The target is a putative signal-transduction protein with CBS domains from Thermoproteaceae, possibly a single domain of it.

Target sequence: MEVGTLVRKNPIVLKHDGTILEAIQLMAKHNVGVLPIVDGEGRPLGVISERHVIKALAAGVPLDRPALEVARRELVTVMPDANVYDALLEMRRRGVRHVLVVDRDGRLIGVLSIRDFMREDVLAYIGFQAWQPPDVGGPEIMSL

The starting design is a 64-residue minibinder: QEEEEEESEEELRRRFRRLLIRLFRKSGLSEEEAERLADFLEGRFSPDEMREFVRLVEEREREQ

Co-folded model of the target and the binder:
Amino acid sequence: MEVGTLVRKNPIVLKHDGTILEAIQLMAKHNVGVLPIVDGEGRPLGVISERHVIKALAAGVPLDRPALEVARRELVTVMPDANVYDALLEMRRRGVRHVLVVDRDGRLIGVLSIRDFMREDVLAYIGFQAWQPPDVGGPEIMSL
Amino acid sequence: QEEEEEESEEELRRRFRRLLIRLFRKSGLSEEEAERLADFLEGRFSPDEMREFVRLVEEREREQ
Repeated sequence: MEVGTLVRKNPIVLKHDGTILEAIQLMAKHNVGVLPIVDGEGRPLGVISERHVIKALAAGVPLDRPALEVARRELVTVMPDANVYDALLEMRRRGVRHVLVVDRDGRLIGVLSIRDFMREDVLAYIGFQAWQPPDVGGPEIMSL
Repeated sequence: QEEEEEESEEELRRRFRRLLIRLFRKSGLSEEEAERLADFLEGRFSPDEMREFVRLVEEREREQ
């Protein structure tokens, strides 16, 4: 099962000069918890989440500041042909809740969140990959 | 902490929402927009995350 089967294409994005306020307004409008921030060619520069916004609010950061100022700049990306089980393991290894799906030119295709793995068929696939009777099999990365 | 009585999750959520609205209003948003964004955020955080937010805001405000 490939990542491209999970990801919705044409993600809601923030332009590179977007503000923190614009980010949270866009999240609320489209009911999304994360926005990739992209350049004029659709290449990701960062990711801002609702958690970044909350931390900025708590710290008293003006909301008219650039979203990139509080965004995650170290991107975690996968190709659409990546295995969904491997993608989940990478997310856990990197401690991230979202990964960016990019094409071979580095242009954003979509965003994959932990919640996208909660589909019944995805969970069945992941559980099948991890389970081995009568023992647990491979490394701890095979368990949920 | 001393005598911190267990705040119910409902009371915590209400406090979290009030703080969000106040901070959005301070940033220049209308009451209606502040409430909309606070409602959106209220449903997306765990009680522990809400407690951390409240603590951080109150700590900053004590420092002025």

The site is mostly helical. One stretch of the target presents Leu21, Ile24, Gln25, Met27 and Ala28, followed by Asn31 in a loop. Another offers charged Glu50 and Arg51, then nonpolar Ile54, Leu57 and Ala58, with Leu63 beyond. All structures and binding changes here are computed, not measured. Each design is made from the best so far, called the reference, and compared with it.

## Positions 6, 40 and 49

What happens with arginine in place of the binder's Glu6, glutamate in place of Phe40 and methionine in place of Glu49? Glu6 has no steady contact, Phe40 rests against target Ile24, Met27, Ala28 and Asn31, and Glu49 forms a salt bridge with target Arg51.

Computed binding goes down. Glu40 keeps only target Ala28, while Met49 trades the bridge for target Ile54. Either loss could be responsible.

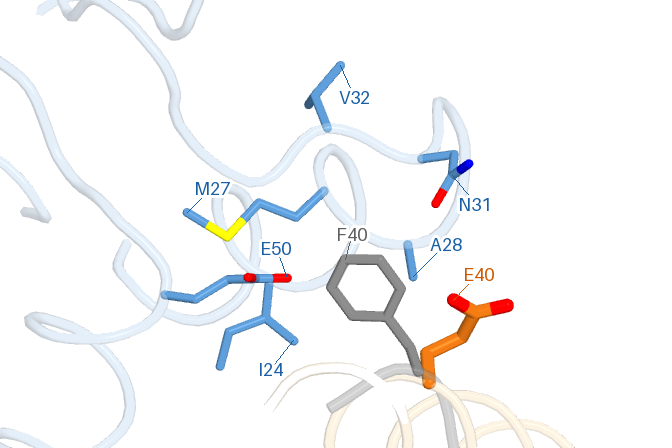
Glutamate in place of Phe40 near target Met27 and Ala28, with the old side chain gray, the new orange and target residues blue. Only one of the repeated predictions is pictured each time, with dashes for its possible hydrogen bonds; some don't hold up in repeat predictions, and the text doesn't count them.

## Position 56

The binder's Leu56 touches target Ala58. How does glutamate fare in its place?

This design is predicted to bind better and becomes the reference. Glu56 touches the same alanine, so contacts do not explain the gain.

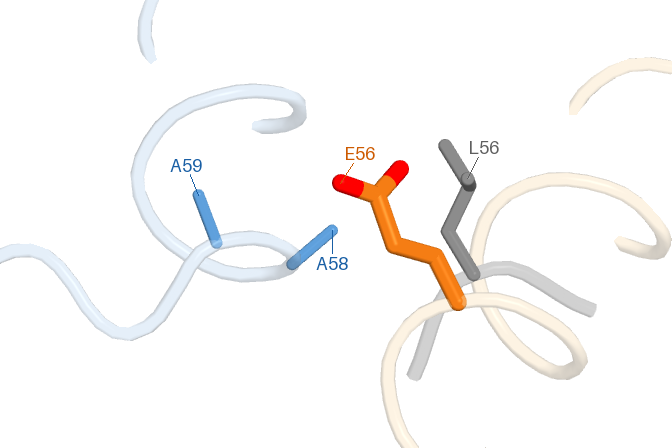
Glutamate in place of Leu56, beside target Ala58 and Ala59.

## Position 4

Does tyrosine in place of the binder's Glu4, a loop residue without lasting target contact, matter?

Predicted binding is about the same, and the reference stays. Tyrosine finds no steady partner either.

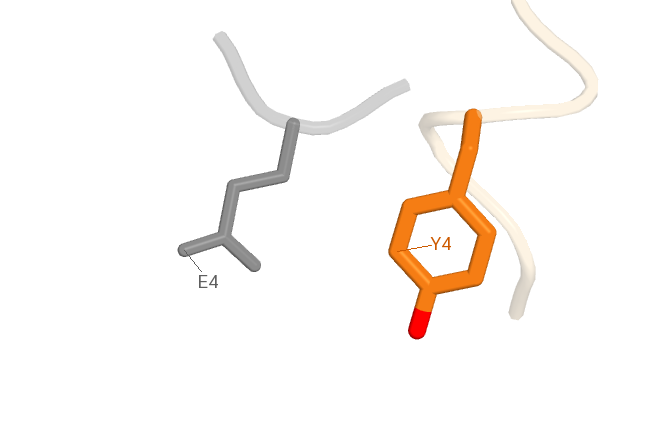
Tyrosine in place of Glu4, with the old binder overlaid on the new pose and no target residue nearby.

## Positions 37, 49 and 60

What about phenylalanine in place of the binder's Leu37, leucine in place of Glu49 and tyrosine in place of Arg60? Leu37 meets target Ile24 and Gln25, and Glu49 pairs with target Arg51. Arg60 hydrogen-bonds to the target's Ala58 backbone and touches its Ala59 and Gly60.

The design comes out far behind in the prediction. Phe37 adds target Ala28 and Tyr60 bonds to the target's Ala59 backbone, but Leu49 cannot form a salt bridge. Binder Phe16, Phe53 and Glu56 also lose contacts, suggesting a disturbed fit.

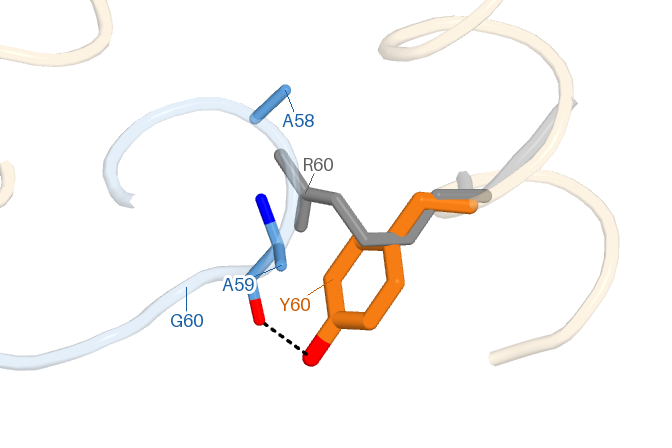
Tyrosine in place of Arg60 near target Ala58, Ala59 and Gly60, with the old binder overlaid on the new pose.

## Positions 12 and 27

In the binder's first helix, Leu12 has no steady contact and Ser27 touches target Leu63. What comes of isoleucine in place of Leu12 and alanine in place of Ser27?

The pair outperforms the reference in silico, and both mutations carry forward. The contacts are unchanged. Alanine may suit the nonpolar leucine better than serine does, though its effect is not isolated.

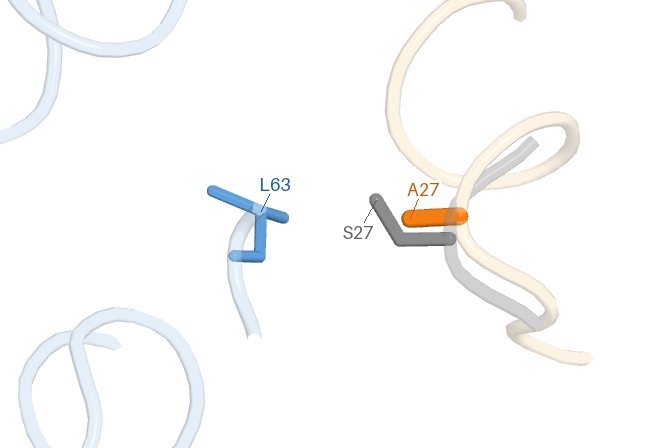
Alanine in place of Ser27, beside target Leu63.

## Positions 37 and 57

How do isoleucine in place of the binder's Leu37 and tyrosine in place of its Val57 fare? The leucine lies against target Ile24 and Gln25, the valine against target Ala58.

A weaker binder is expected. Both positions keep their partners and Ile37 adds target Ala28, but binder Phe24 shifts from target Leu57 toward Leu21 and Ile24, and binder Ala27 leaves target Leu63. That rearrangement may be the cost.

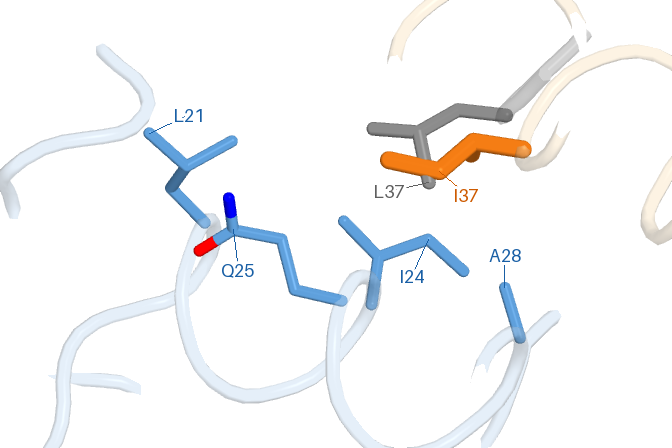
Isoleucine in place of Leu37, near target Ile24, Gln25 and Ala28.

## Positions 29 and 44

The binder's Leu29 touches target Leu21, while Arg44 hydrogen-bonds to target Asn31 and bridges to target Glu50, close to the target's like-charged Arg115. What does lysine in place of each do?

Computed binding falls sharply, and no reliable pose emerges. Lysine keeps arginine's charge but may miss its hydrogen-bond geometry, and a charge at 29 may suit a nonpolar neighbor poorly.

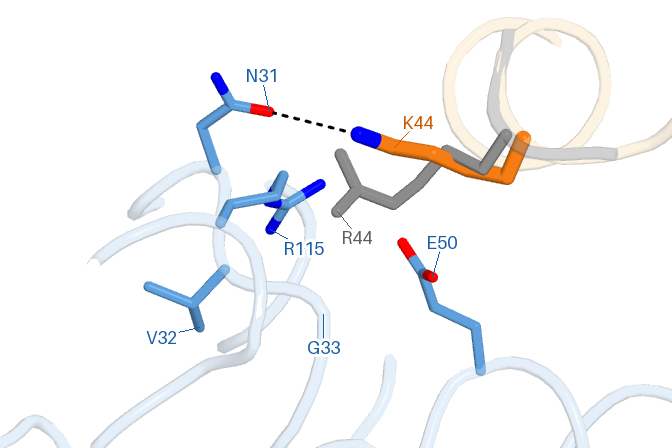
Lysine in place of Arg44, near target Asn31, Glu50 and Arg115.

## Positions 7, 23 and 29

What follows from leucine in place of the binder's Glu7, isoleucine in place of Leu23 and valine in place of Leu29? Glu7 has no stable partner, Leu23 meets target Leu57, and Leu29 meets target Leu21.

This design comes out ahead in the prediction and becomes the reference. Leu7 remains unengaged, Ile23 only grazes target Leu57 and Leu63, and Val29 keeps its partner. Target Ile24 now nestles against binder Phe24 instead of Phe40 and Leu41. Repacking may help, but no single mutation can take the credit.

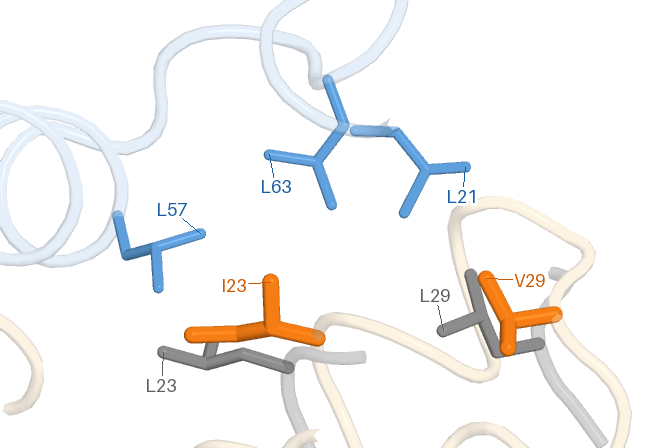
Valine in place of Leu29 and isoleucine in place of Leu23, with target Leu21, Leu57 and Leu63.

## Positions 23 and 40

The binder's Ile23 skims target Leu57 and Leu63, and Phe40 covers target Met27 and Ala28. What if phenylalanine stands in place of Ile23 and glutamate in place of Phe40?

The design is predicted to bind far worse and cannot be placed with confidence. Putting a charge against a nonpolar patch is a plausible cause, as is crowding at 23.

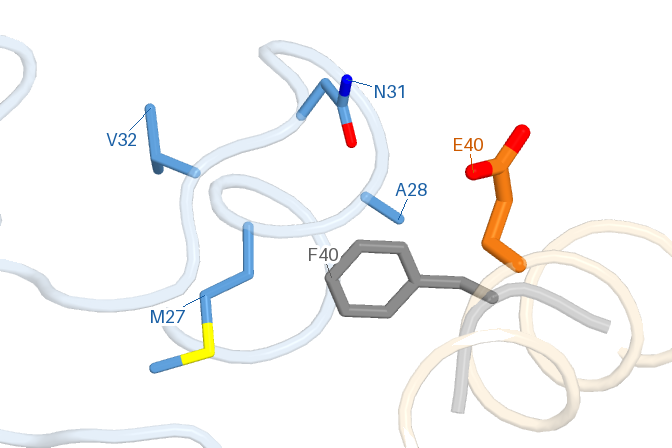
Glutamate in place of Phe40, near target Met27, Ala28, Asn31 and Val32.

## Position 40

How does isoleucine alone do in place of the binder's Phe40, over target Met27 and Ala28?

It underperforms badly in silico. Ile40 reaches only the alanine, although binder Arg44 gains hydrogen bonds to the target backbone. Being nonpolar seems insufficient here, and the ring's reach and shape probably matter.

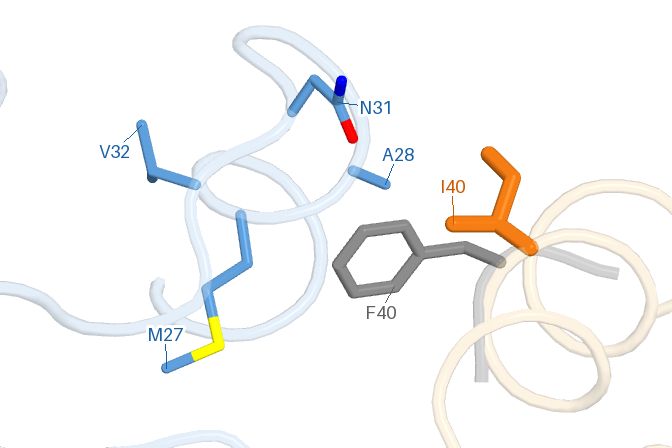
Isoleucine in place of Phe40, beside target Met27 and Ala28.

## Positions 29, 33 and 44

What about isoleucine in place of the binder's Val29, glutamine in place of Glu33 and tyrosine in place of Arg44? On the target, the first touches Leu21, the second brushes Gln25, and the third engages Asn31 and Glu50.

A much weaker binder is expected, with no dependable pose. Tyrosine cannot make arginine's salt bridge, a likely cost, though the other mutations may contribute.

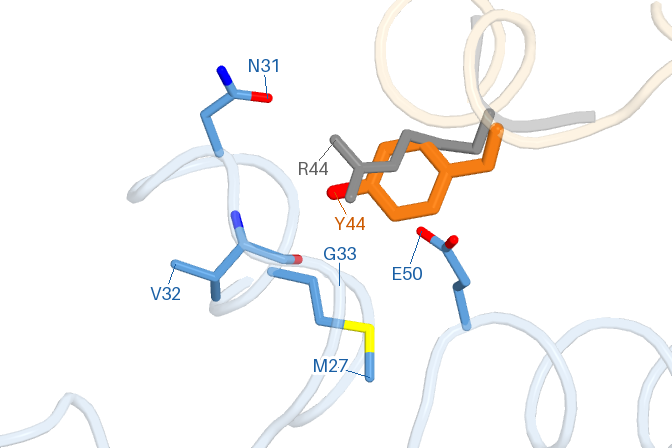
Tyrosine in place of Arg44, overlaid on the reference pose near target Asn31 and Glu50.

## Positions 33, 41 and 45

The binder's Glu33 brushes target Gln25, Leu41 grazes target Ile24, Val53 and Leu57, and Phe45 lies on target Glu50, Arg51 and Ile54. How do aspartate, isoleucine and valine, respectively, fare in their places?

Computed binding drops steeply, leaving the pose uncertain. Valine may be too small to replace the ring, and aspartate and isoleucine may destabilize the second helix.

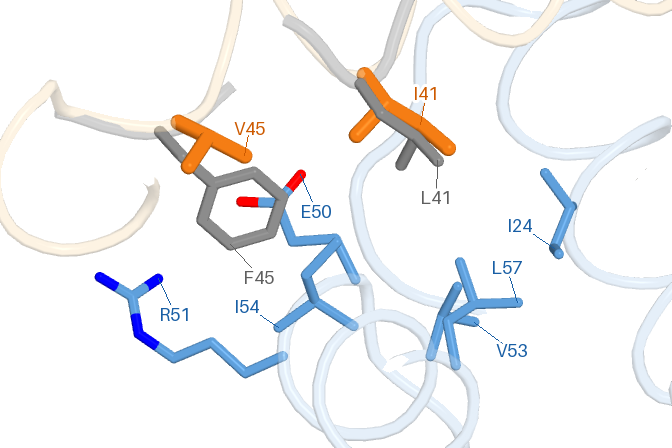
Valine in place of Phe45 and isoleucine in place of Leu41, overlaid on the reference pose near target Ile24, Glu50, Arg51 and Ile54.

## Position 45

What does tyrosine do in place of the binder's Phe45, the loop residue against target Glu50, Arg51 and Ile54?

The design is predicted to bind worse. Tyr45 keeps those partners and hydrogen-bonds to the backbone of the first two, but binder Arg44 loses its salt bridge. Accommodating the hydroxyl may cost more than its bonds return.

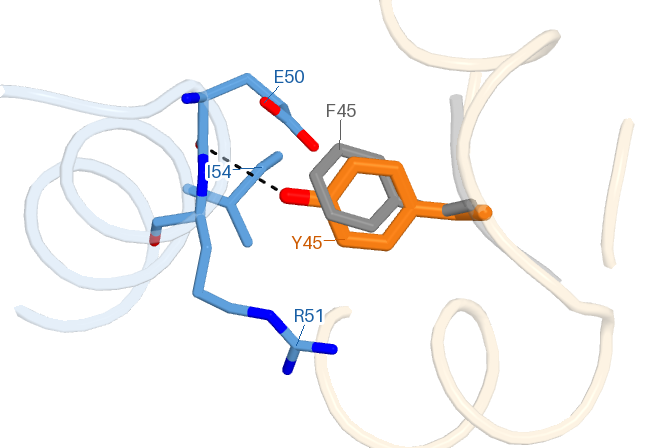
Tyrosine in place of Phe45, with target Glu50, Arg51 and Ile54.

## Positions 44 and 53

The binder's Arg44 engages target Asn31 and Glu50, while Phe53 spans target Ile54, Leu57 and Ala58. What happens with valine in place of both?

The design falls far behind in the prediction, without a trustworthy pose. Short valines probably sacrifice both polar bonds and broad packing, in unknown proportions.

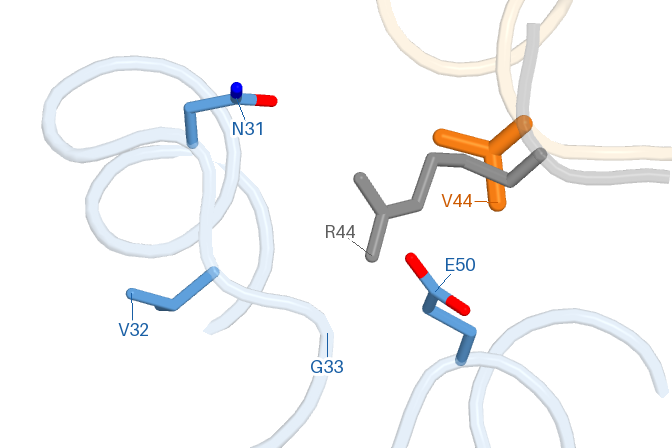
Valine in place of Arg44, near target Asn31 and Glu50.

## Positions 40, 49 and 56

What comes of isoleucine in place of both Phe40 and Glu49 on the binder, with tyrosine in place of Glu56? Phe40 covers target Met27 and Ala28, Glu49 pairs with target Arg51, and Glu56 touches target Ala58.

Computed binding goes far down. Ile40 loses target Met27, Ile49 merely brushes target Ile54, and Tyr56 keeps its partner. Ile40 alone already carries a large predicted penalty, and the broken salt bridge may add to it.

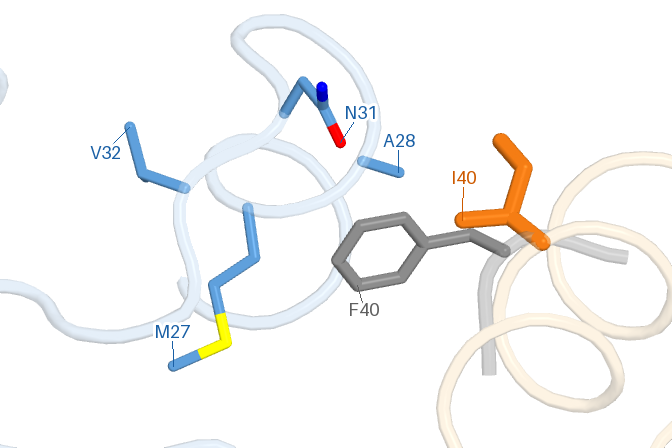
Isoleucine in place of Phe40, with target Met27, Ala28, Asn31 and Val32.

## Positions 40 and 45

The binder's Phe40 meets target Met27 and Ala28, and Phe45 meets target Glu50, Arg51 and Ile54. How do glutamate in place of the first and lysine in place of the second fare?

The design greatly underperforms in silico. Glu40 retains only target Ala28, Lys45 only target Ile54, and binder Glu49 loses its salt bridge. Flexible charged chains appear to be poor substitutes for these rings.

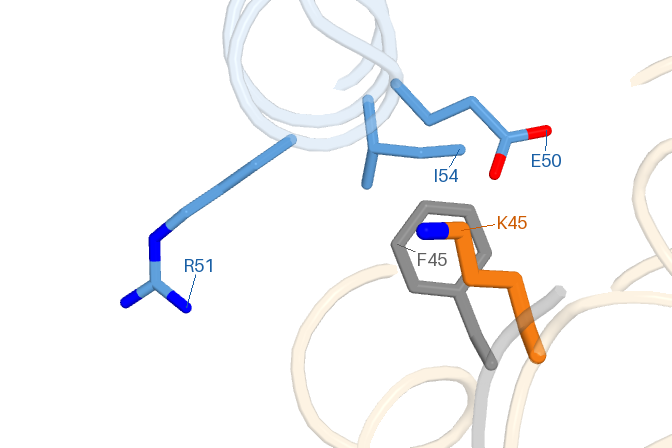
Lysine in place of Phe45, near target Glu50, Arg51 and Ile54.

## What the target wants

The best design is the reference established by the mutations at 7, 23 and 29: QEEEEELSEEEIRRRFRRLLIRIFRKAGVSEEEAERLADFLEGRFSPDEMREFVREVEEREREQ

It carries Leu7, Ile12, Ile23, Ala27, Val29 and Glu56, has a confidently modelled interface, and is predicted to bind far better than the start.

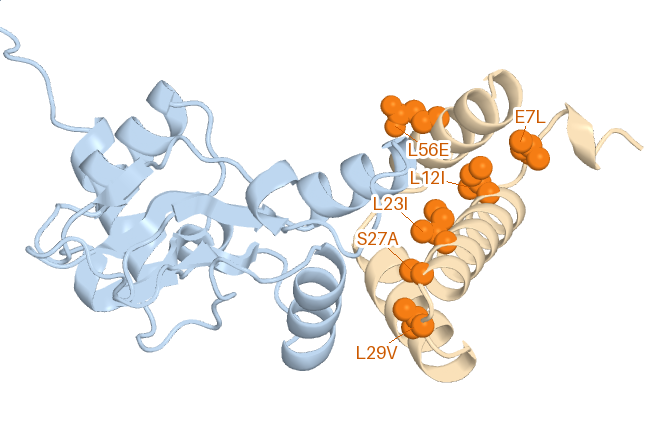
The final complex, with the target pale blue, the binder pale orange and side chains that differ from the start as orange spheres.

The predictions favor phenylalanine at binder position 40, over target Met27 and Ala28, and at 45, against target Glu50, Arg51 and Ile54. Single mutations support both. From combined mutations only, they also favor Arg44 facing target Asn31 and Glu50, Glu49 paired with target Arg51, and Phe53 across target Ile54, Leu57 and Ala58.

Around this center, the favored binder has nonpolar packing from Phe16, Phe24, Leu37 and Val57, small side chains at 27 and 29, glutamate at 56, and Arg60 bonded to the target backbone. The predictions argue against shrinking or charging the central rings, adding a hydroxyl at 45, or giving up either salt bridge, even when new contacts appear in exchange.